# Designing a minibinder against IraM

The target is the anti-adapter protein IraM from Escherichia coli.

Target sequence: MKWIVIDTIIQPSCGISFSAIWGNMKMIIWYQSTIFLPPGSIFTPVKSGIILKDKEYPITIYNIAPFNKDLWSLLKSSQGCPP

Starting binder sequence: SFKFKGIDPFNMSIEEAKELVEELIEFAKKYGKNLSFSEKLALQSLLFRTLRAIMIKSGKLDKKLIKKVAKILEEYLGFSGAAMEIFMEAMASQ

This is the structural model for those sequences.
């Protein structure tokens, strides 16, 4: 199953990235920012991370939620780490 | 502070992680509707990360346990269980 990154924000103060993604539904994922996922990236979720450009990257996903405009705006304006 | 702060599910056995899921389910049933939004997010995060740890360590998706957690998210925490189910299934399909 292919998923598409719509937008990504990085919170360097805590090393967490937030990506709005679209696959079977539009979601927000929180994850450790070991790699940058620019808008337009196409990836496949796997148990320990993602496959991007035919390579597996282990990423730690901390949380997931359905996309919500108000939540996304809050994350964009936040200086702190989400739970 | 949140009761479960500092827990890392990858530092426990599969059996300990399954026990943690059940403990978190009971916590959600008892206290979930009275938690703050931030506390609800923290609880959802720990449930999700624990289910993911179980899947990684066992190599398989426990659909029954995931559906049980999804119902708890919906009934007690006010989150969509479908997002978690869909993404967990997508991760497992490879």

Every structure and outcome here reflects how a predictive model sees the interface, and none is a laboratory measurement.

## 1. Phe48 to Ile, Met91 to Tyr

The starting binder is the first reference. Its Phe48, on helix 2, lies against target residues Ile61 to Ile64. Its Met91, on helix 4, touches the target's Pro45 and Val46 and shares a backbone hydrogen bond with Lys47.

With both mutated, the design scores far below the reference and is dropped. No reliable binding arrangement is predicted. Isoleucine may cover the target strand less well than a flat ring, but either mutation could be responsible.

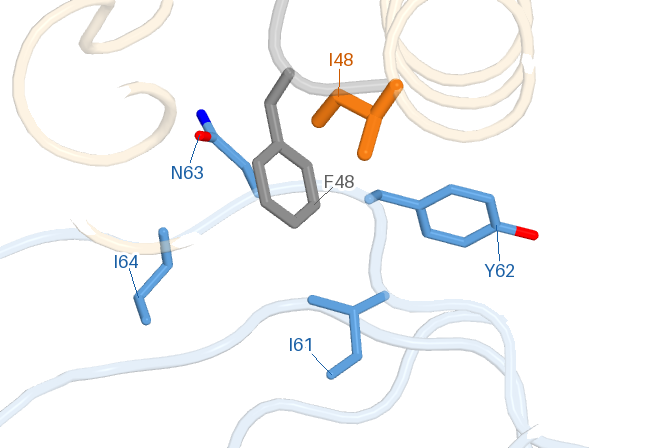
Phe48 to Ile beside target Ile61 to Ile64, with the old side chain gray, the new one orange and target residues blue. Dashes in these pictures mark polar contacts in a single prediction; the text follows the consensus of the predictions, so the two can differ.

## 2. Gln44 to Leu, Ser45 to Phe

On helix 2, Gln44 hydrogen-bonds to target Asn63 and the Ile64 backbone. Ser45 bonds to the target's Tyr62 backbone and touches Asn63.

The pair scores far below the reference, which stays. The binder can no longer be placed with confidence. Neither new side chain can hydrogen-bond, so polar groups along the target strand probably lose their partners.

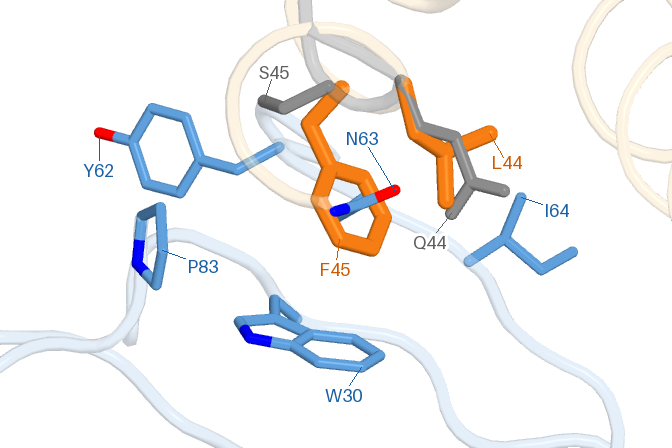
Gln44 to Leu and Ser45 to Phe, overlaid on the reference pose near target Tyr62, Asn63 and Ile64.

## 3. Phe10 to Tyr, Phe87 to Tyr

Phe10 sits in a binder loop with no lasting target contact. Phe87, on helix 4, nestles among target Trp3, Ile21, Met27, Ile29, Pro45, Ile61 and Ile64.

This design scores far above the reference and replaces it. Tyr87 keeps those neighbours except Ile29, and binder Ala83 now reaches target Ala65. Its location makes position 87 the likelier contributor, but the new hydroxyl shows no hydrogen bond, and the contacts do not explain so large a gain.

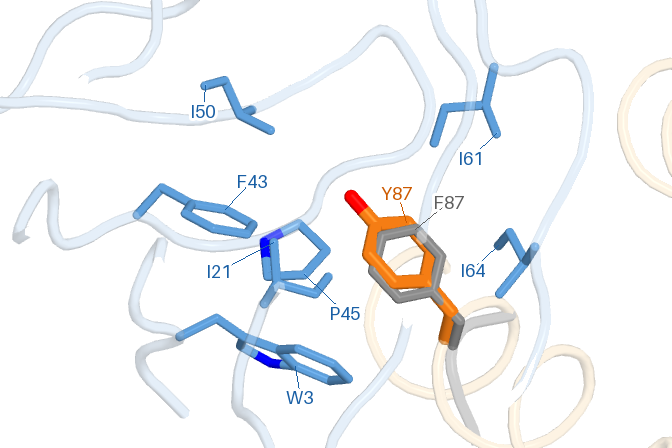
Phe87 to Tyr among target Trp3, Ile21, Pro45, Ile61 and Ile64.

## 4. Arg52 to Leu, Tyr87 to Ile

Arg52, on helix 2, hydrogen-bonds to the target backbone at Lys47 and Ile59. Tyr87 occupies the hydrophobic pocket around target Trp3 and Ile64.

The result falls far below the reference, with no dependable predicted complex, and is discarded. Leucine cannot make arginine's bonds, and isoleucine likely underfills the pocket. Either loss might be enough.

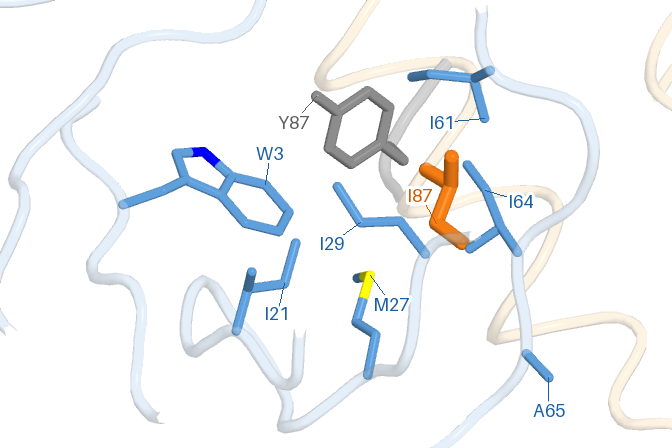
Tyr87 to Ile, overlaid on the reference pose near target Trp3, Ile21, Met27 and Ile64.

## 5. Ala42 to Leu, Tyr87 to Phe

Ala42, on helix 2, only grazes target Pro83. Tyr87, in the target's pocket, returns to its starting identity.

The design scores far below the reference, so Ala42 and Tyr87 stay. Leu42 rests on target Pro83, while Phe87 trades target Ile21 for Ile29, and binder Ala83 loses target Met27 and Ala65. Together with design 3, this suggests that the hydroxyl helps seat helix 4, although Leu42 could also carry a cost.

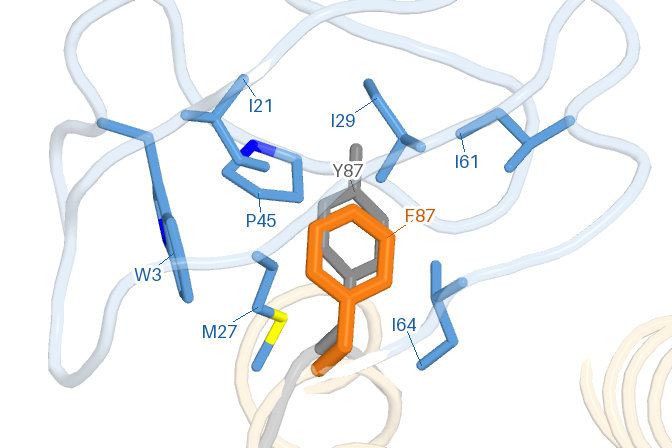
Tyr87 to Phe among target Trp3, Ile21, Met27, Ile29 and Ile64.

## 6. Ala90 to Phe, Gln94 to Thr

Ala90, on helix 4, sits against target Trp3 and Pro45. The binder's last residue, Gln94, touches target Thr44 and Val46.

These mutations score far below the reference and are not kept. Phe90 adds target Met1 and Asn24 to its neighbours, and Thr94 exchanges target Val46 for a hydrogen bond to the Pro45 backbone. Added contacts need not help: a bulky ring may keep the helix from settling as closely as alanine allows.

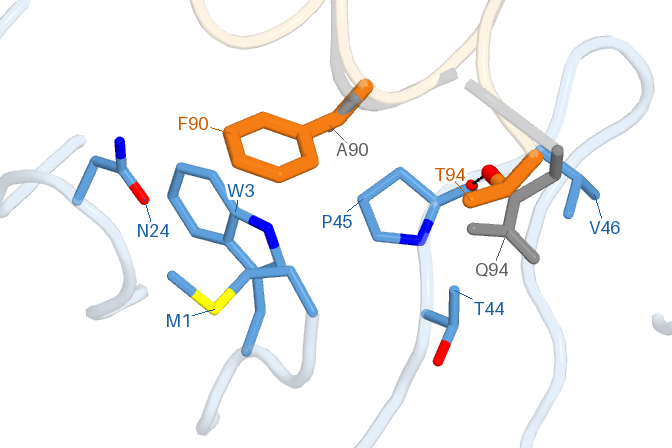
Ala90 to Phe and Gln94 to Thr near target Trp3, Thr44, Pro45 and Val46.

## 7. Arg52 to Tyr, Ile56 to Leu

Arg52 bonds to the target backbone at Lys47 and Ile59. A helical turn along, Ile56 just brushes target Lys47.

Scoring above the reference, this design takes its place. Tyr52 keeps the bond to target Lys47 but not to Ile59, and Leu56 settles against that lysine. Binder Leu41 also gains contact with target Pro83. The benefit may come from better packing on the lysine's hydrocarbon stem while its backbone stays bonded.

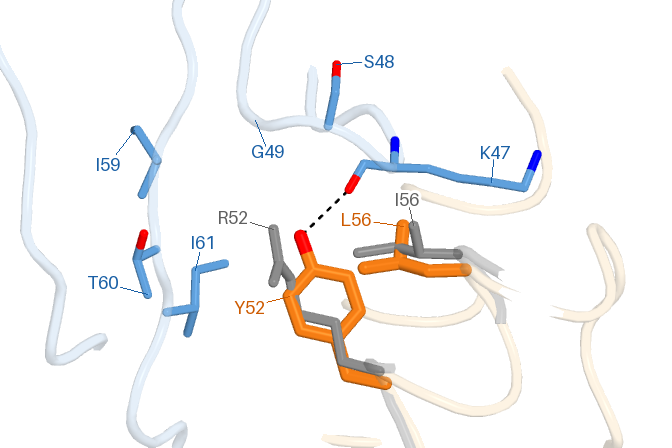
Arg52 to Tyr and Ile56 to Leu near target Lys47, Ser48 and Ile59.

## 8. Met84 to Val, Met91 to Trp

On helix 4, Met84 makes only glancing contact with target Ile64, while Met91 lies along target Pro45, Val46 and Lys47.

The reference holds, as the design scores far below it. Both new residues keep the old neighbours, though binder Phe48 loses target Tyr62 and binder Leu41 gains target Trp30. The local contacts explain little. Perhaps a rigid indole fits less easily than flexible methionine, or valine weakens the helix.

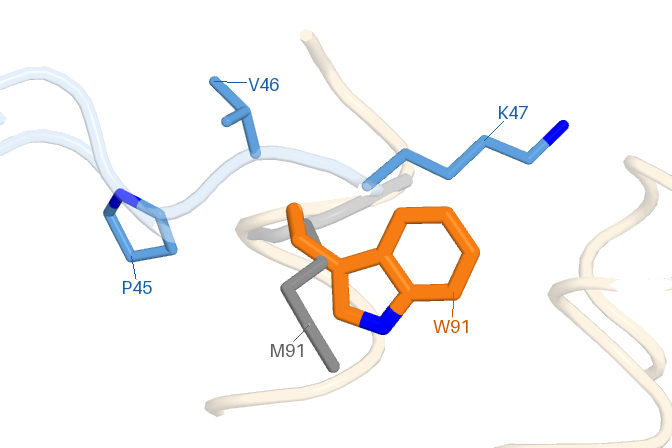
Met91 to Trp beside target Pro45, Val46 and Lys47.

## 9. Tyr52 to Phe, Ala83 to Val

Tyr52 hydrogen-bonds to the target's Lys47 backbone. Ala83, on helix 4, touches target Met25, Met27, Ala65 and Pro66.

This combination scores far below the reference and is set aside. Phe52 loses the bond and instead meets target Ile61 and Ile64, while binder Phe48 loses target Ile61 and Tyr62. Val83 adds target Ile64. Plausibly, the ring at 52 drifts without its hydroxyl and disturbs Phe48, though the valine's effect cannot be separated.

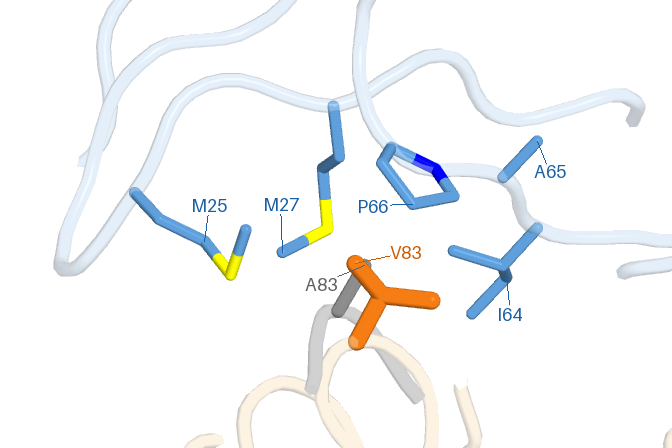
Ala83 to Val among target Met25, Met27, Ile64, Ala65 and Pro66.

## 10. Gln44 to Asn, Ala53 to Gly

In the reference, Gln44 touches target Asn63 and bonds to the Ile64 backbone. Ala53, also on helix 2, has no consistent target partner.

The design scores above the reference, and both mutations carry forward. Asn44 hydrogen-bonds to target Asn63 as well as Ile64, and the backbones of binder Leu41 and Ser45 also bond to Asn63. Leu41 moves from target Pro83 to Trp30. The shorter amide seems to suit this polar network, although Gly53 may contribute indirectly.

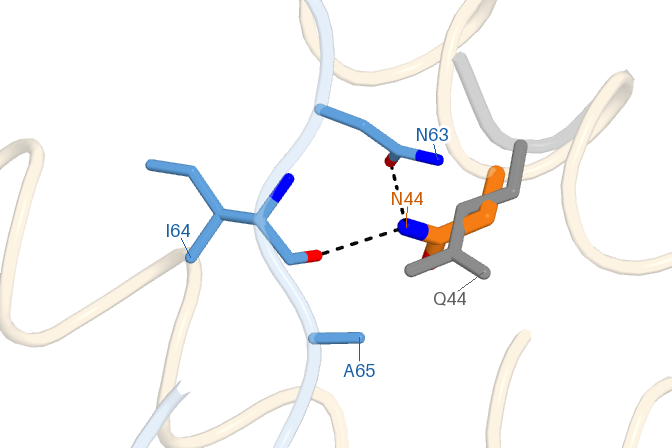
Gln44 to Asn beside target Asn63, Ile64 and Ala65.

## 11. Ser80 to Asp, Ile86 to Thr

Ser80, in a binder loop, skims target Pro66. Ile86, on helix 4, covers target Trp3, Asn24, Met25 and Met27.

The design scores about level with the reference, which is retained. Thr86 keeps only target Trp3, while binder Asp80 and Phe79 now lean on target Pro66. Either the loop's gains offset the losses at 86, or those lost contacts matter little.

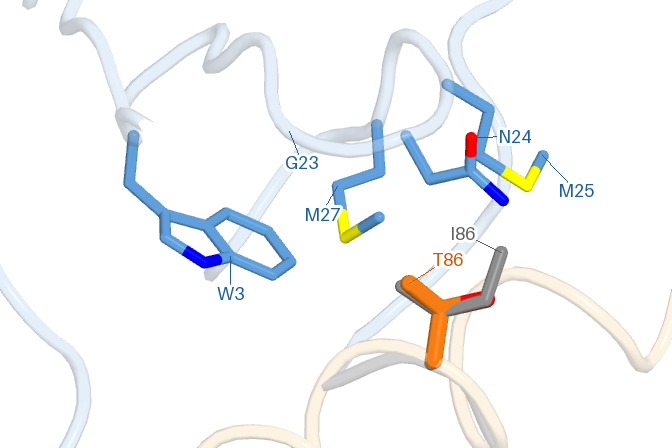
Ile86 to Thr near target Trp3, Asn24, Met25 and Met27.

## 12. Phe48 to Tyr, Gly59 to Ala

Phe48 rests on target Ile61, Tyr62 and Ile64. Gly59, in a binder loop, scarcely reaches target Lys47.

These small additions score far below the reference and are dropped. The prediction settles on no trustworthy arrangement. A hydroxyl at 48 might be buried without a partner, or the loop might need a backbone shape that favors glycine.

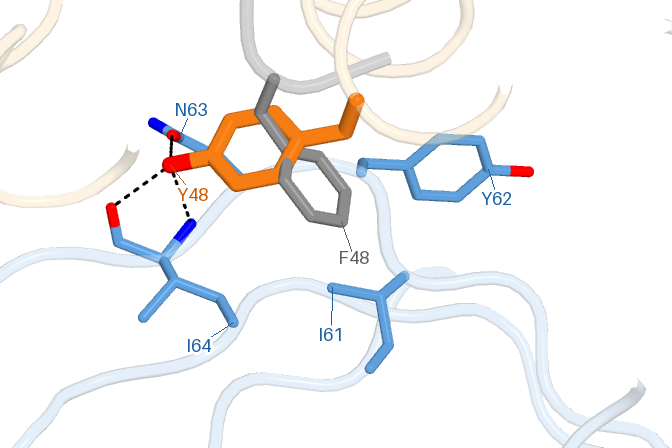
Phe48 to Tyr beside target Ile61, Tyr62, Asn63 and Ile64.

## 13. Asn44 to Trp, Met55 to Glu

Asn44 bonds to target Asn63 and the Ile64 backbone. Met55, further along helix 2, lies against target Lys47.

The design lands far below the reference and is rejected, with its docking left uncertain. Tryptophan probably crowds the polar network. Glutamate could in principle pair with the lysine, but any such benefit fails to rescue the design.

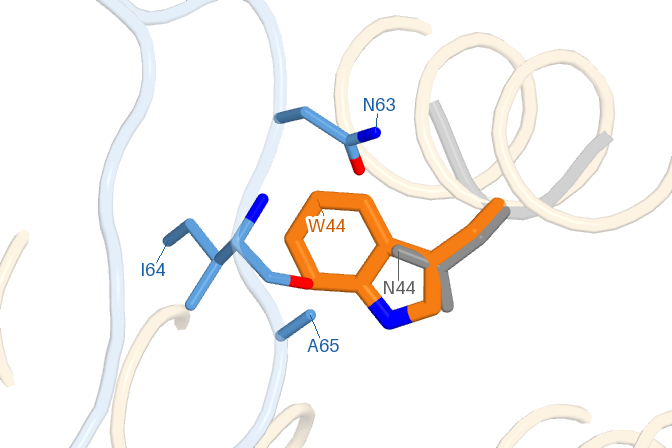
Asn44 to Trp, overlaid on the reference pose beside target Asn63, Ile64 and Ala65.

## 14. Ala90 to Pro, Ala92 to Lys

Near the end of helix 4, Ala90 contacts target Trp3 and Pro45, and Ala92 lightly touches target Lys47.

This pair scores below the reference, so both alanines remain. Pro90 only grazes target Met1, and Lys92 finds no stable partner. Binder Ala83 and Ile86 lose target Met27. Proline likely distorts the helix, outweighing new hydrogen bonds from binder Tyr52 and Gln94.

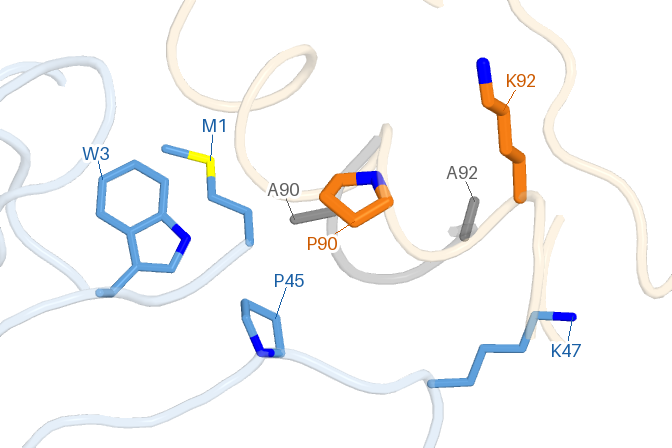
Ala90 to Pro and Ala92 to Lys near target Met1, Trp3, Pro45 and Lys47.

## 15. Tyr87 to Phe, Met91 to Tyr

Tyr87 fills the target's hydrophobic pocket, and Met91 runs along target Pro45 to Lys47.

The design scores far below the reference and goes no further. Phe87 loses target Ile21, Met27 and Pro45. Tyr91 leaves target Lys47 to touch Ile61 and bond to the Gly49 backbone. Binder Tyr52 loses its bond to that lysine, and Met55 its contact. A ring at 91 may disrupt this region, but the change at 87 is also suspect.

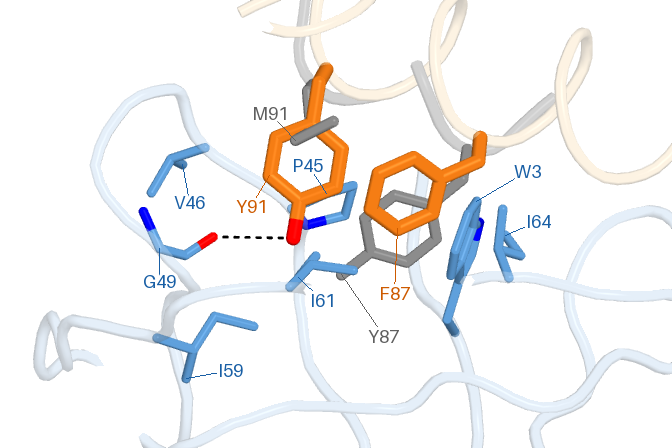
Tyr87 to Phe and Met91 to Tyr near target Trp3, Pro45, Gly49 and Ile61.

## 16. Ala83 to Glu, Met84 to Asn

Ala83 is surrounded by target Met25, Met27, Ala65 and Pro66, while Met84 brushes target Ile64.

Scoring far below the reference, the design is discarded. No convincing complex emerges. Burying a charge among nonpolar residues at 83 is a likely cost, and asparagine may also destabilize the helix.

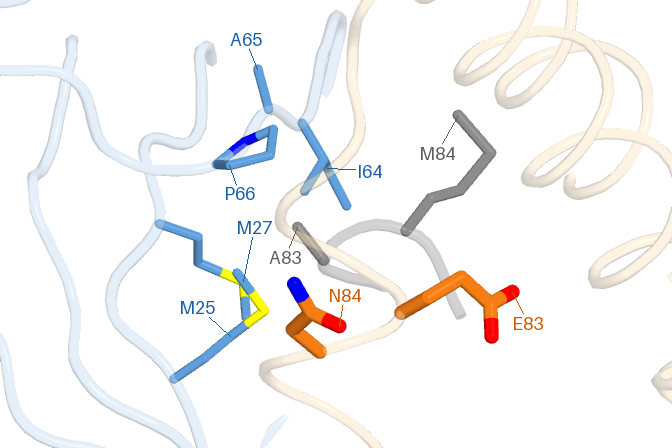
Ala83 to Glu and Met84 to Asn, overlaid on the reference pose near target Met25, Met27, Ile64 and Pro66.

## 17. Leu56 to Asp, Gln94 to Ile

Leu56 presses against target Lys47, and Gln94 touches target Thr44 and Val46.

The mutations score below the reference and are not adopted. Ile94 keeps the same neighbours, but Asp56 makes no persistent contact, so no salt bridge appears. The binder's Gly59 backbone gains a bond to target Lys47, while binder Tyr87 loses target Ile29. Lost nonpolar packing on the lysine is a plausible cause.

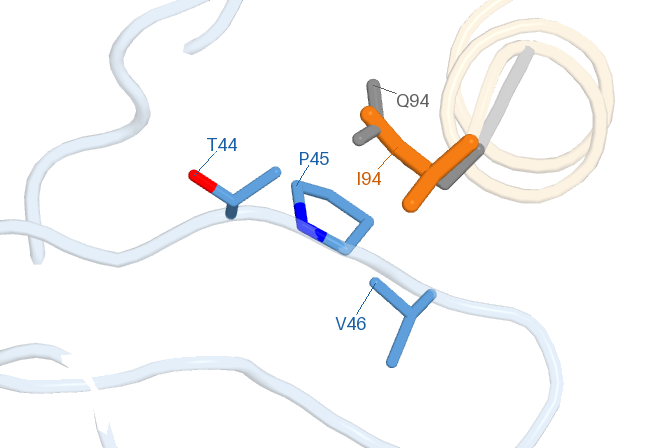
Gln94 to Ile beside target Thr44, Pro45 and Val46.

## 18. Gly59 to Tyr, Ala83 to Ile

Gly59 is marginally in touch with target Lys47. Ala83 faces target Met25, Met27, Ala65 and Pro66.

The design scores roughly the same as the reference, which stands. Tyr59 has no regular target contact, and Ile83 adds target Ile64. Binder Arg49 gains a bond to the target's Tyr62 backbone, but binder Ile86 and Tyr87 lose target Met27. Position 83 apparently accepts a larger hydrophobic residue, with gains and losses perhaps cancelling.

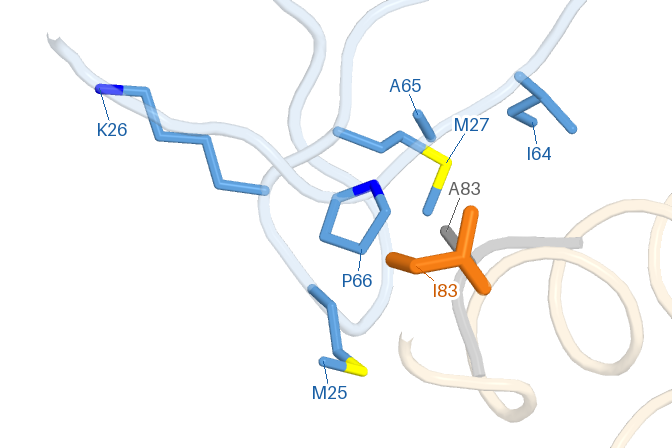
Ala83 to Ile among target Met25, Met27, Ile64, Ala65 and Pro66.

## What IraM wants from a binder

Design 10 is the best overall, scoring far above the start with a confidently predicted interface. It carries Phe10 to Tyr, Gln44 to Asn, Arg52 to Tyr, Ala53 to Gly, Ile56 to Leu and Phe87 to Tyr.

Final binder sequence: SFKFKGIDPYNMSIEEAKELVEELIEFAKKYGKNLSFSEKLALNSLLFRTLYGIMLKSGKLDKKLIKKVAKILEEYLGFSGAAMEIYMEAMASQ

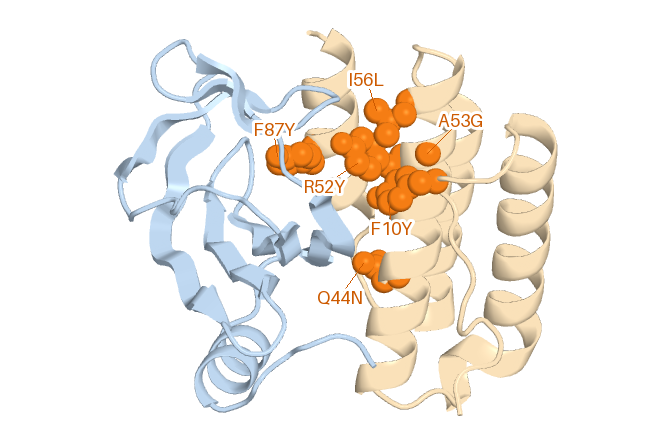
The final complex, with the target pale blue, the binder pale orange and side chains that differ from the start as orange spheres.

Binder helices 2 and 4 carry the interface. Because mutations come in pairs, preferences at single positions remain inferences.

On helix 2, the predictions favor compact polar residues, Asn44 and Ser45, that hydrogen-bond along target Tyr62 to Ile64, with Phe48 covering the same strand. Around target Lys47, they favor a hydrogen-bond donor at binder position 52, as in Tyr52, and nonpolar packing from Met55 and Leu56.

On helix 4, they favor Tyr87 in the target's hydrophobic pocket, supported by a nonpolar residue at 83, a small Ala90 and a flexible Met91. Binder positions 80 and 86 appear more forgiving.

The predictions disfavor designs with large hydrophobic residues at 44 and 45, isoleucine or tyrosine at 48, or no donor at 52. They also argue against acidic residues at 55, 56 or 83, phenylalanine or isoleucine at 87, phenylalanine or proline at 90, and aromatic rings at 91.